The target is a Brix domain-containing protein.

Target sequence: MTILLTTSLRPSQRTRTLCNDLAACCAAFSTFTRGKTSLPYLFEYARSKNSSKLWLVHSRFGGPSLIECYKTGDPRPVASLLIKRVQLIRELAVRSPTSTRHRPLVLPAPEREDLIPLYECLKQMLGEHASPNSGAKATELRLEFSHGAPEIFFIDSVSKLPCGPSIYLRSFRCGL

Starting nanobody sequence: EVQLVESGGGLVQAGGSLRLSCVASGITDPSSLRAWYRQPPGNERDWVATIFGRSLNYADSVKGRFTVSRDNAKNTLYLQMNSLEPEDTATYYCWDRRNNIWGQGTLVTVSS

Modelled complex:
């Protein structure tokens, strides 16, 4: 089943594009246009789609600023990613030559120990989509630590080239 | 500021070997994803090989003939090209994902 992906109310265009980019690079996400719907309605909709997770992307100052992850039905976020900036698919200089939209998402374990806390956070946020490999062609969610800040990005498992957005983080929290 | 400079291109006969270098200047992370691409004359830039951490990946057309490696002490990425064919004629570029930069390229010409 997919993770339901939507925005806060009145999202910026860059926030909408980030959601579309996430859904375009792997099969793990399904987008929902927020409109004026409430959080309880989002949970009812997520239930109707058998989605156990909901990601809510907030906007600030014209761009995506925060991703909150909810377990469907629980109004307390289980994780949050505070966004420093994003690099959208259209802004990539290099990208995989093949579409990855229908591929499963995998979350390979990072080699660096200082990325383990973020890795554990993403395992909670992704649920069933946090498998370390698929045995098939996949979209890999990879982690890097750049200039004192963590980054998540998406690569094609075959070419190892970018196939989705990059998200640079200010901070993250899990297990609330 | 990070810059990439490719070198080692030249004219070589079919069946020959050539080693390309990509020297990074500035502060780089040796675990960063880097790739080799090539652009044949009159064609689009094609992926050749990727190194990311300990993971090495190759396009089918070069698998078994080309080897990518890294010397972290010299901030240098290498592409060892063996059993060269005329179809390998191209300008070869290295790319660094973290800084989203290319080098200027180095021309490889393989004659029959």
């Amino acid at each position: 089943m997919t993770i339901l992906l939507t925005t806060s109310l009145r999202p910026s265009q860059r926030t909408r594009t980030l959601c579309n980019d996430l859904a375009a690079c792997c099969a793990a996400f399904s987008t929902f246009t927020r409109g004026k719907t409430s959080l309880p309605y989002l949970f009812e909709y997520a239930r109707s789609k058998n989605s156990s997770k909901l990601w809510l992307v907030h906007s600030r100052f014209g761009g995506p600023s925060l991703i909150e992850c909810y377990k469907t039905g629980d109004p307390r976020p289980v994780a949050s990613l505070l966004i420093k900036r994003v690099q959208l698919i259209r802004e990539l200089a290099v990208r995989s030559p093949t579409s990855t939209r229908h591929r499963p998402l995998v979350l390979p374990a990072p080699e660096r120990e200082d990325l383990i806390p973020l890795y554990e956070c993403l395992k909670q946020m992704l649920g069933e989509h946090a498998s370390p490999n698929s045995g098939a062609k996949a979209t890999e969610l990879r982690l890097e630590f750049s200039h004192g800040a963590p980054e998540i990005f998406f690569i094609d498992s075959v070419s190892k080239l970018p196939c989705g957005p990059s998200i640079y983080l200010r901070s993250f929290r899990c297990g609330l | 500021e990070v810059q990439l400079v490719e070198s080692g291109g030249g004219l070589v006969q079919a069946g020959g070997s050539l080693r390309l270098s990509c020297v990074a200047s500035g502060i780089t992370d040796p675990s960063s994803l880097r790739a080799w691409y090539r652009q044949p004359p009159g064609n689009e830039r094609d992926w050749v090989a990727t190194i990311f951490g300990r993971s090495l990946n190759y396009a089918d057309s070069v698998k078994g003939r080309f080897t990518v490696s890294r010397d972290n002490a010299k901030n240098t990425l290498y592409l060892q090209m063996n059993s060269l064919e005329p179809e390998d004629t191209a300008t070869y570029y290295c790319w660094d994902r973290r800084n989203n930069i290319w080098g200027q390229g180095t021309l490889v010409t393989v004659s029959s």

All structures and binding outcomes here are computed, not measured.

## Candidate 1

Q: How is p.Phe52Val expected to bind relative to the starting nanobody, the first template?

A: Likely worse, so the template stays. In CDR2, Phe52 rests against target Arg142, Phe153 and Ile155. Valine yields no reliable bound model and is probably too small to cover this patch.

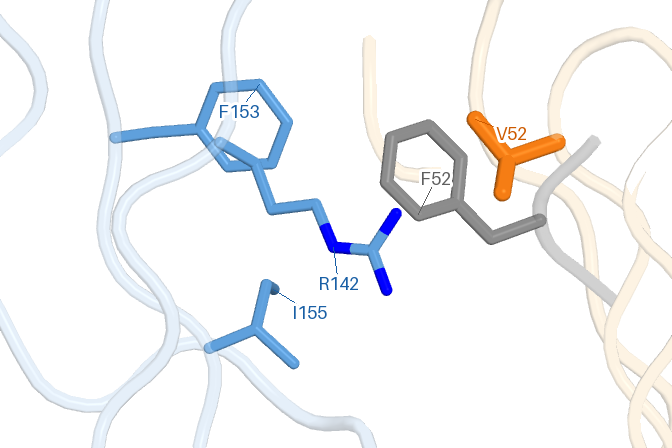
Binder p.Phe52Val, with the old side chain gray, the new one orange, and target Arg142, Phe153 and Ile155 blue. These views use one predicted model apiece and draw its polar contacts as dashes; the discussion ignores those that don't recur across predictions.

## Candidate 2

Q: Does p.Phe52Ser tend to improve or spoil binding?

A: It is predicted to spoil it badly. Again, no convincing complex emerges. Small, polar serine presumably replaces even less of the ring's hydrophobic surface.

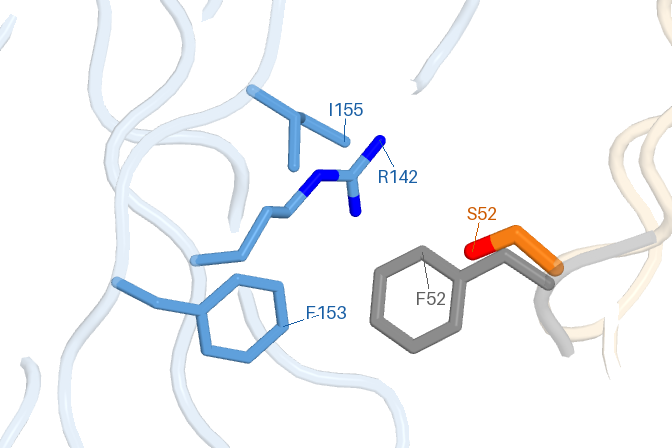
Binder p.Phe52Ser, overlaid on the earlier pose, with target Arg142, Phe153 and Ile155.

## Candidate 3

Q: Does p.Asn57Ser/p.Arg98Ser improve recognition of the target?

A: Yes, predicted recognition improves greatly, and this becomes the template. In CDR2, Asn57 leans on target Lys160; serine keeps that contact, adds Ser159 and hydrogen-bonds to the Val158 backbone. In CDR3, Ser98 gives up arginine's salt bridge to target Glu144, while neighbouring Arg97 gains a hydrogen bond to target Ser166. Smaller residues may fit more closely, but this candidate cannot separate the two changes.

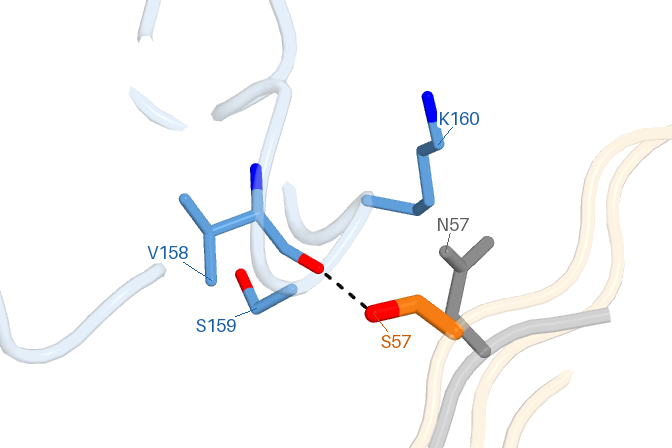
Binder p.Asn57Ser with target Val158, Ser159 and Lys160.

## Candidate 4

Q: What is the expected outcome of p.Ala35Pro/p.Arg54His?

A: Binding is likely impaired. In CDR2, Arg54 touches target Glu111 and hydrogen-bonds to it through its own backbone, whereas histidine finds no lasting partner. CDR1 position 35 only grazes the target either way, though proline could strain the fold. Either change may be responsible.

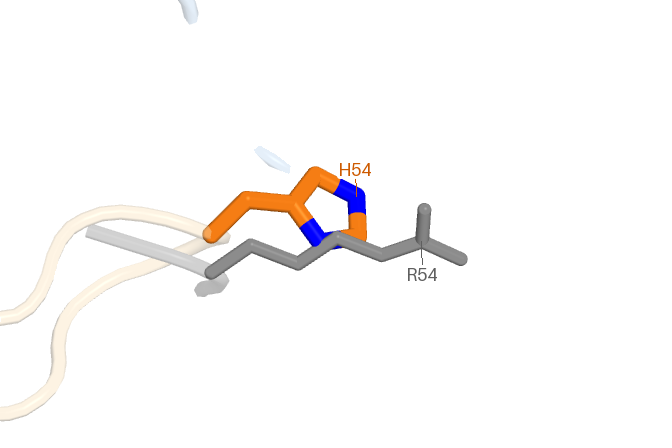
Binder p.Arg54His, with the old binder overlaid on the new pose and no target residue near enough to draw.

## Candidate 5

Q: Would p.Ser31Glu/p.Ser57Trp help or harm binding?

A: It is predicted to harm it severely, and the binder cannot be placed reliably. In the template, CDR1 Ser31 only brushes target Arg112, while Ser57 sits against target Val158, Ser159 and Lys160. Crowding by tryptophan is plausible, though glutamate may contribute.

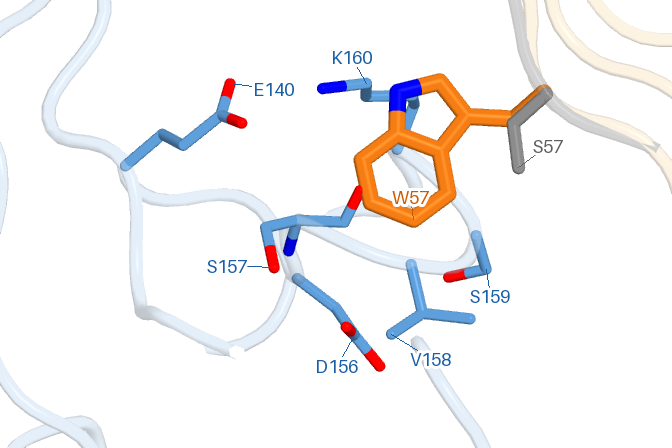
Binder p.Ser57Trp, overlaid on the earlier pose, with target Glu140 and Asp156 through Lys160.

## Candidate 6

Q: Is the target better recognized with p.Ser32Phe?

A: No, modelled recognition worsens sharply. CDR1 Ser32 hardly reaches target Glu144, while phenylalanine presses against Glu144 and Ser146. Covering these polar groups with a hydrophobic ring may cost more than the added contact returns.

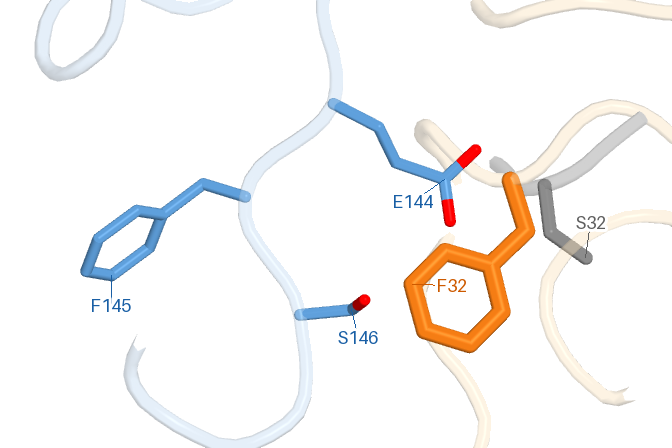
Binder p.Ser32Phe with target Glu144, Phe145 and Ser146.

## Candidate 7

Q: How should p.Arg54Lys compare with the template?

A: Binding is likely improved, and the change is carried forward. Lysine keeps arginine's positive charge, its contact with target Glu111 and its backbone hydrogen bond to that residue. The contacts do not explain the gain.

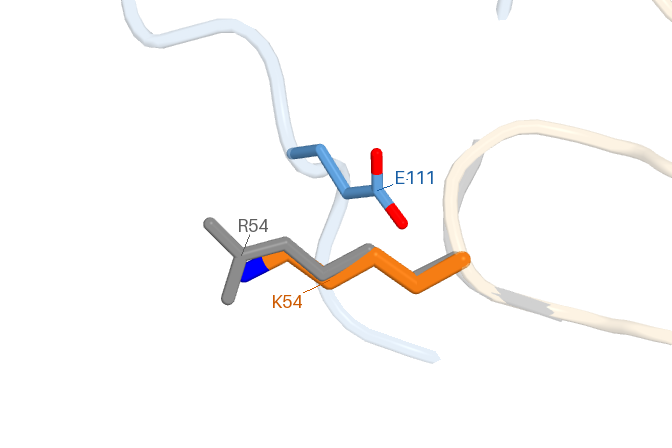
Binder p.Arg54Lys with target Glu111.

## Candidate 8

Q: Does p.Ser32Arg/p.Ser55Gly tend to strengthen or weaken binding?

A: It weakens predicted binding greatly. Arg32 forms a new salt bridge with target Glu111, but binder Lys54 loses its bond to that residue. In CDR2, glycine removes Ser55's hydrogen bond to target Arg142 and its contact with Lys160. The losses may outweigh the bridge, though neither change is tested alone.

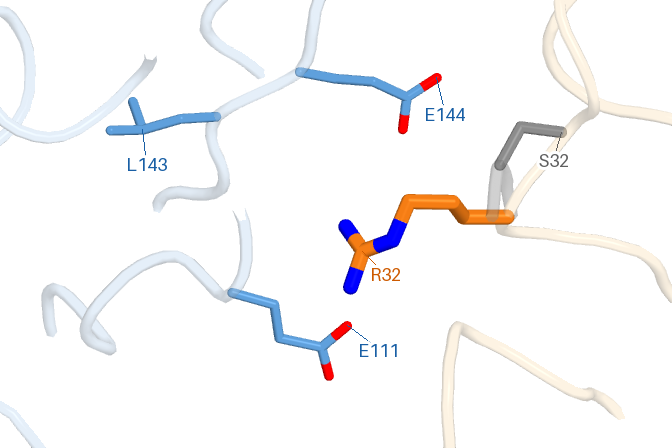
Binder p.Ser32Arg with target Glu111, Leu143 and Glu144.

## Candidate 9

Q: Does p.Ser98Asn confer better recognition?

A: No, computed recognition is far worse. The Ser98 backbone hydrogen-bonds to target His147 in the template, while asparagine gives no dependable pose. The larger side chain may not fit this arrangement of the loop.

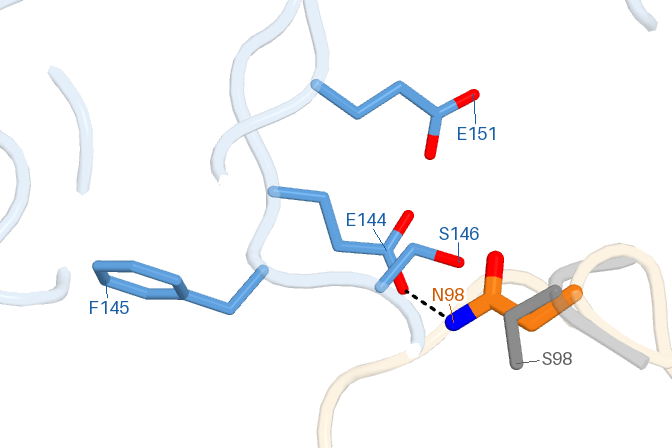
Binder p.Ser98Asn with target Glu144, Phe145, Ser146 and Glu151.

## Candidate 10

Q: What binding outcome is expected from p.Ser98Pro?

A: It is likely much impaired. Proline lies against target Glu144, but the backbone bond to His147 disappears. Its rigid ring and missing amide hydrogen may explain this, and contacts gained elsewhere do not compensate.

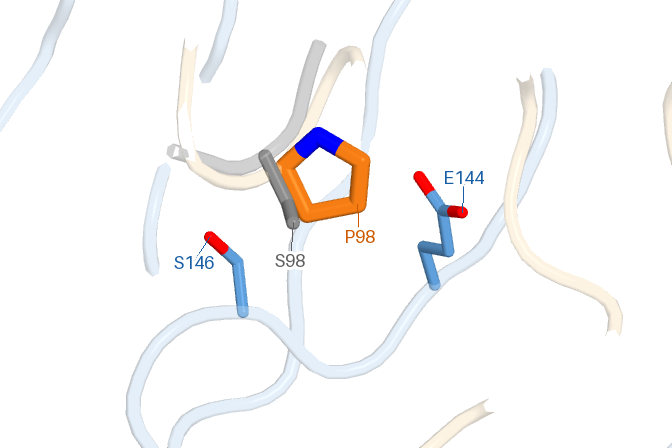
Binder p.Ser98Pro with target Glu144 and Ser146.

## Candidate 11

Q: Would p.Asn99Ser improve or spoil binding?

A: It seems to do neither in the prediction, so the template keeps Asn99. This CDR3 residue hydrogen-bonds to target His147, while serine makes no consistent contact, suggesting that the bond contributes little.

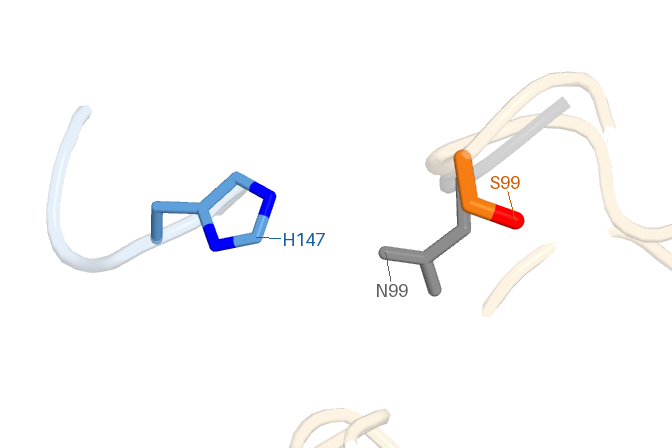
Binder p.Asn99Ser with target His147.

## Candidate 12

Q: Does recognition improve with p.Ser55Gln/p.Ser98Tyr?

A: No, it is predicted to worsen greatly, with no trustworthy bound model. The template's Ser55 and Ser98 hydrogen-bond to target Arg142 and His147, respectively. Extra bulk at either site could disrupt the fit.

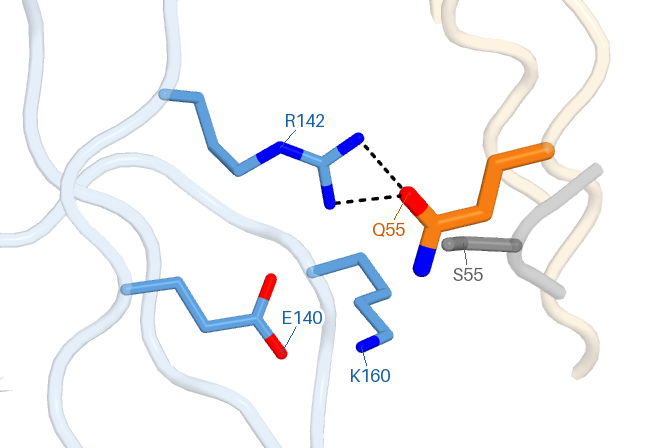
Binder p.Ser55Gln with target Glu140, Arg142 and Lys160.

## Candidate 13

Q: How is p.Asp29Phe expected to fare against the template?

A: Binding is likely improved, and this becomes the template. CDR1 Asp29 forms a salt bridge with target Arg112 but also sits near negatively charged Glu144. Phenylalanine has no stable target contact, so the benefit may come from removing repulsion.

Elsewhere, binder Ser32 gains a hydrogen bond to target Glu144, framework Glu44 pairs with target Arg95, and binder Phe52 regains target Ile155. Binder Lys54 loses its bond to target Glu111, and binder Ser55 and Ser57 release target Lys160.

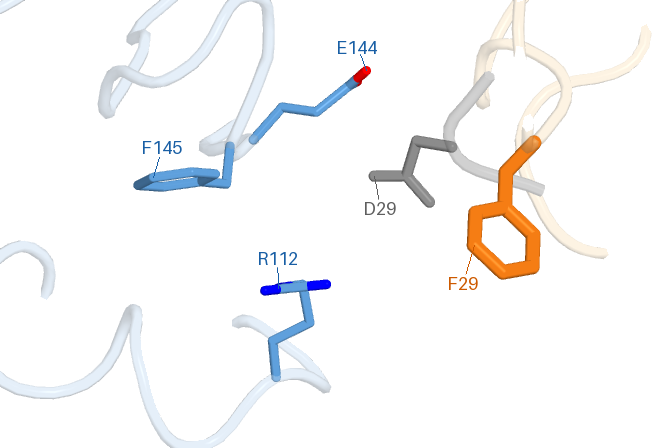
Binder p.Asp29Phe with target Arg112, Glu144 and Phe145.

## Candidate 14

Q: Does p.Ser57Asp tend to help or hinder binding?

A: It is predicted to hinder it severely, leaving the pose uncertain. Ser57 hydrogen-bonds to the backbone of target Val158. Aspartate adds charge and lacks serine's hydroxyl donor, which probably suits this close approach poorly.

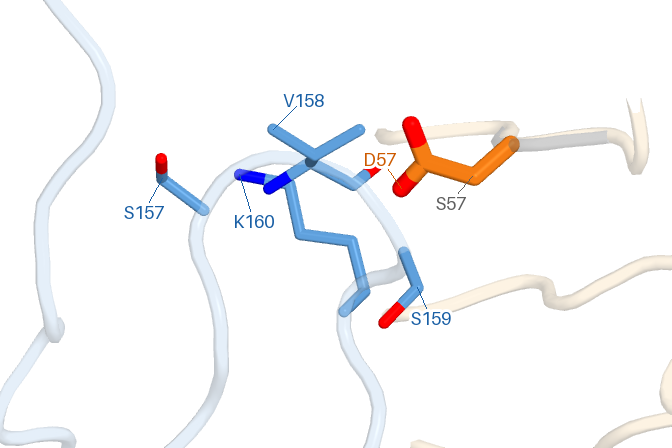
Binder p.Ser57Asp, overlaid on the earlier pose, with target Ser157 through Lys160.

## Candidate 15

Q: Does p.Leu33Met give better recognition?

A: No, modelled recognition falls steeply. CDR1 Leu33 skims target Phe153, Ile155 and Lys160. Methionine settles against Ile155, while binder Phe52 loses that contact and binder Thr50 and Glu44 lose their bonds to target Ser159 and Arg95. The longer chain may displace useful neighbours.

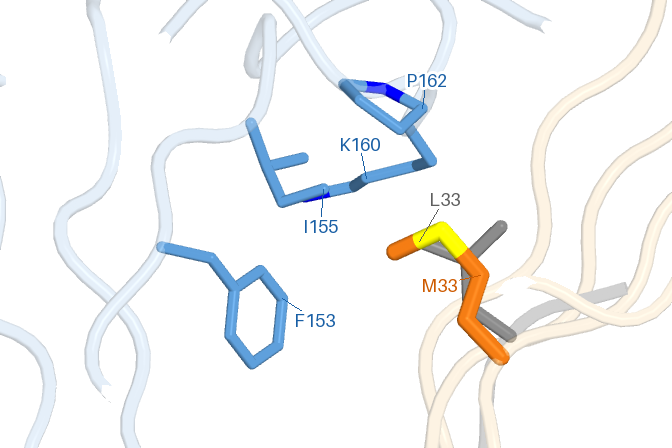
Binder p.Leu33Met with target Phe153, Ile155, Lys160 and Pro162.

## Candidate 16

Q: What is the expected effect of p.Ser98Arg?

A: Binding is likely far weaker. Ser98 now hydrogen-bonds to target Glu144 and, through its backbone, His147. Arginine trades both for a bond to target Ser146, without recovering its original salt bridge. This reversal suggests that Ser98 contributes to the gain in candidate 3.

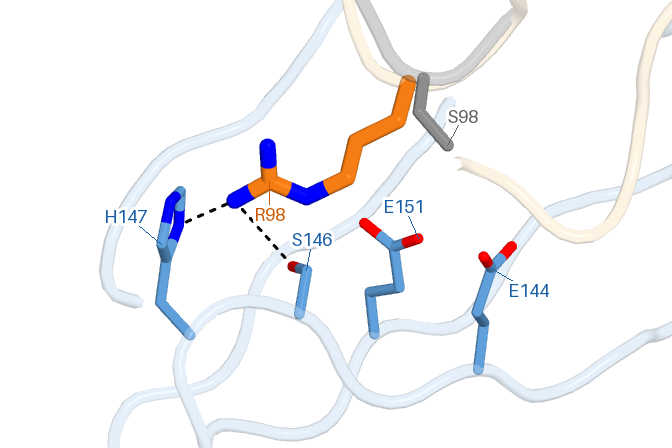
Binder p.Ser98Arg with target Glu144, Ser146, His147 and Glu151.

## Candidate 17

Q: Would p.Ser32Asn strengthen or weaken binding?

A: It is predicted to weaken it. Serine's hydrogen bond to target Glu144 gives way to a glancing contact, and binder Glu44 loses its salt bridge to target Arg95. Asparagine may be too long for the same bonding geometry.

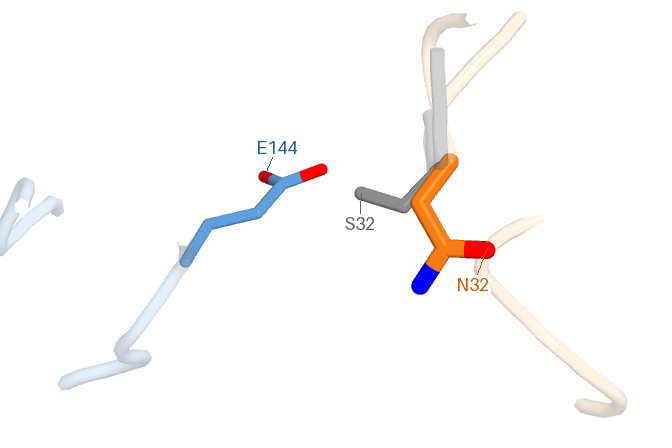
Binder p.Ser32Asn with target Glu144.

## What the predictions favor

The best design is candidate 13, carrying p.Asp29Phe/p.Arg54Lys/p.Asn57Ser/p.Arg98Ser. It is predicted to bind far better than the starting nanobody, with a confidently modelled interface.

Final sequence: EVQLVESGGGLVQAGGSLRLSCVASGITFPSSLRAWYRQPPGNERDWVATIFGKSLSYADSVKGRFTVSRDNAKNTLYLQMNSLEPEDTATYYCWDRSNNIWGQGTLVTVSS

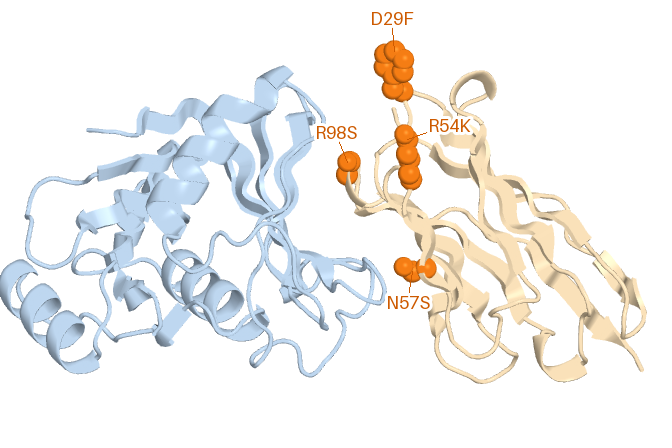
The final complex, with the target pale blue, the binder pale orange and side chains that differ from the start as orange spheres.

The predictions favor an aromatic residue at binder position 52, covering target Arg142, Phe153 and Ile155. Binder Tyr37, Trp95 and Trp102 gather around target Val94, and binder Trp47 meets target Leu161. Binder Arg97 pairs with target Glu144 and Glu151, and binder Glu44 with target Arg95, while binder Thr50 and Asn100 bond to the target's backbone. Of these, only position 52 is tested by substitution.

Serine is preferred at binder positions 32, 57 and 98, where it makes close hydrogen bonds. Lysine is favored over arginine at 54, and phenylalanine over aspartate at 29, although neither holds a steady contact in the final model. The predictions argue against enlarging those three serines, shrinking Phe52, replacing Leu33 with methionine and, more tentatively, placing negative charge near target Glu144.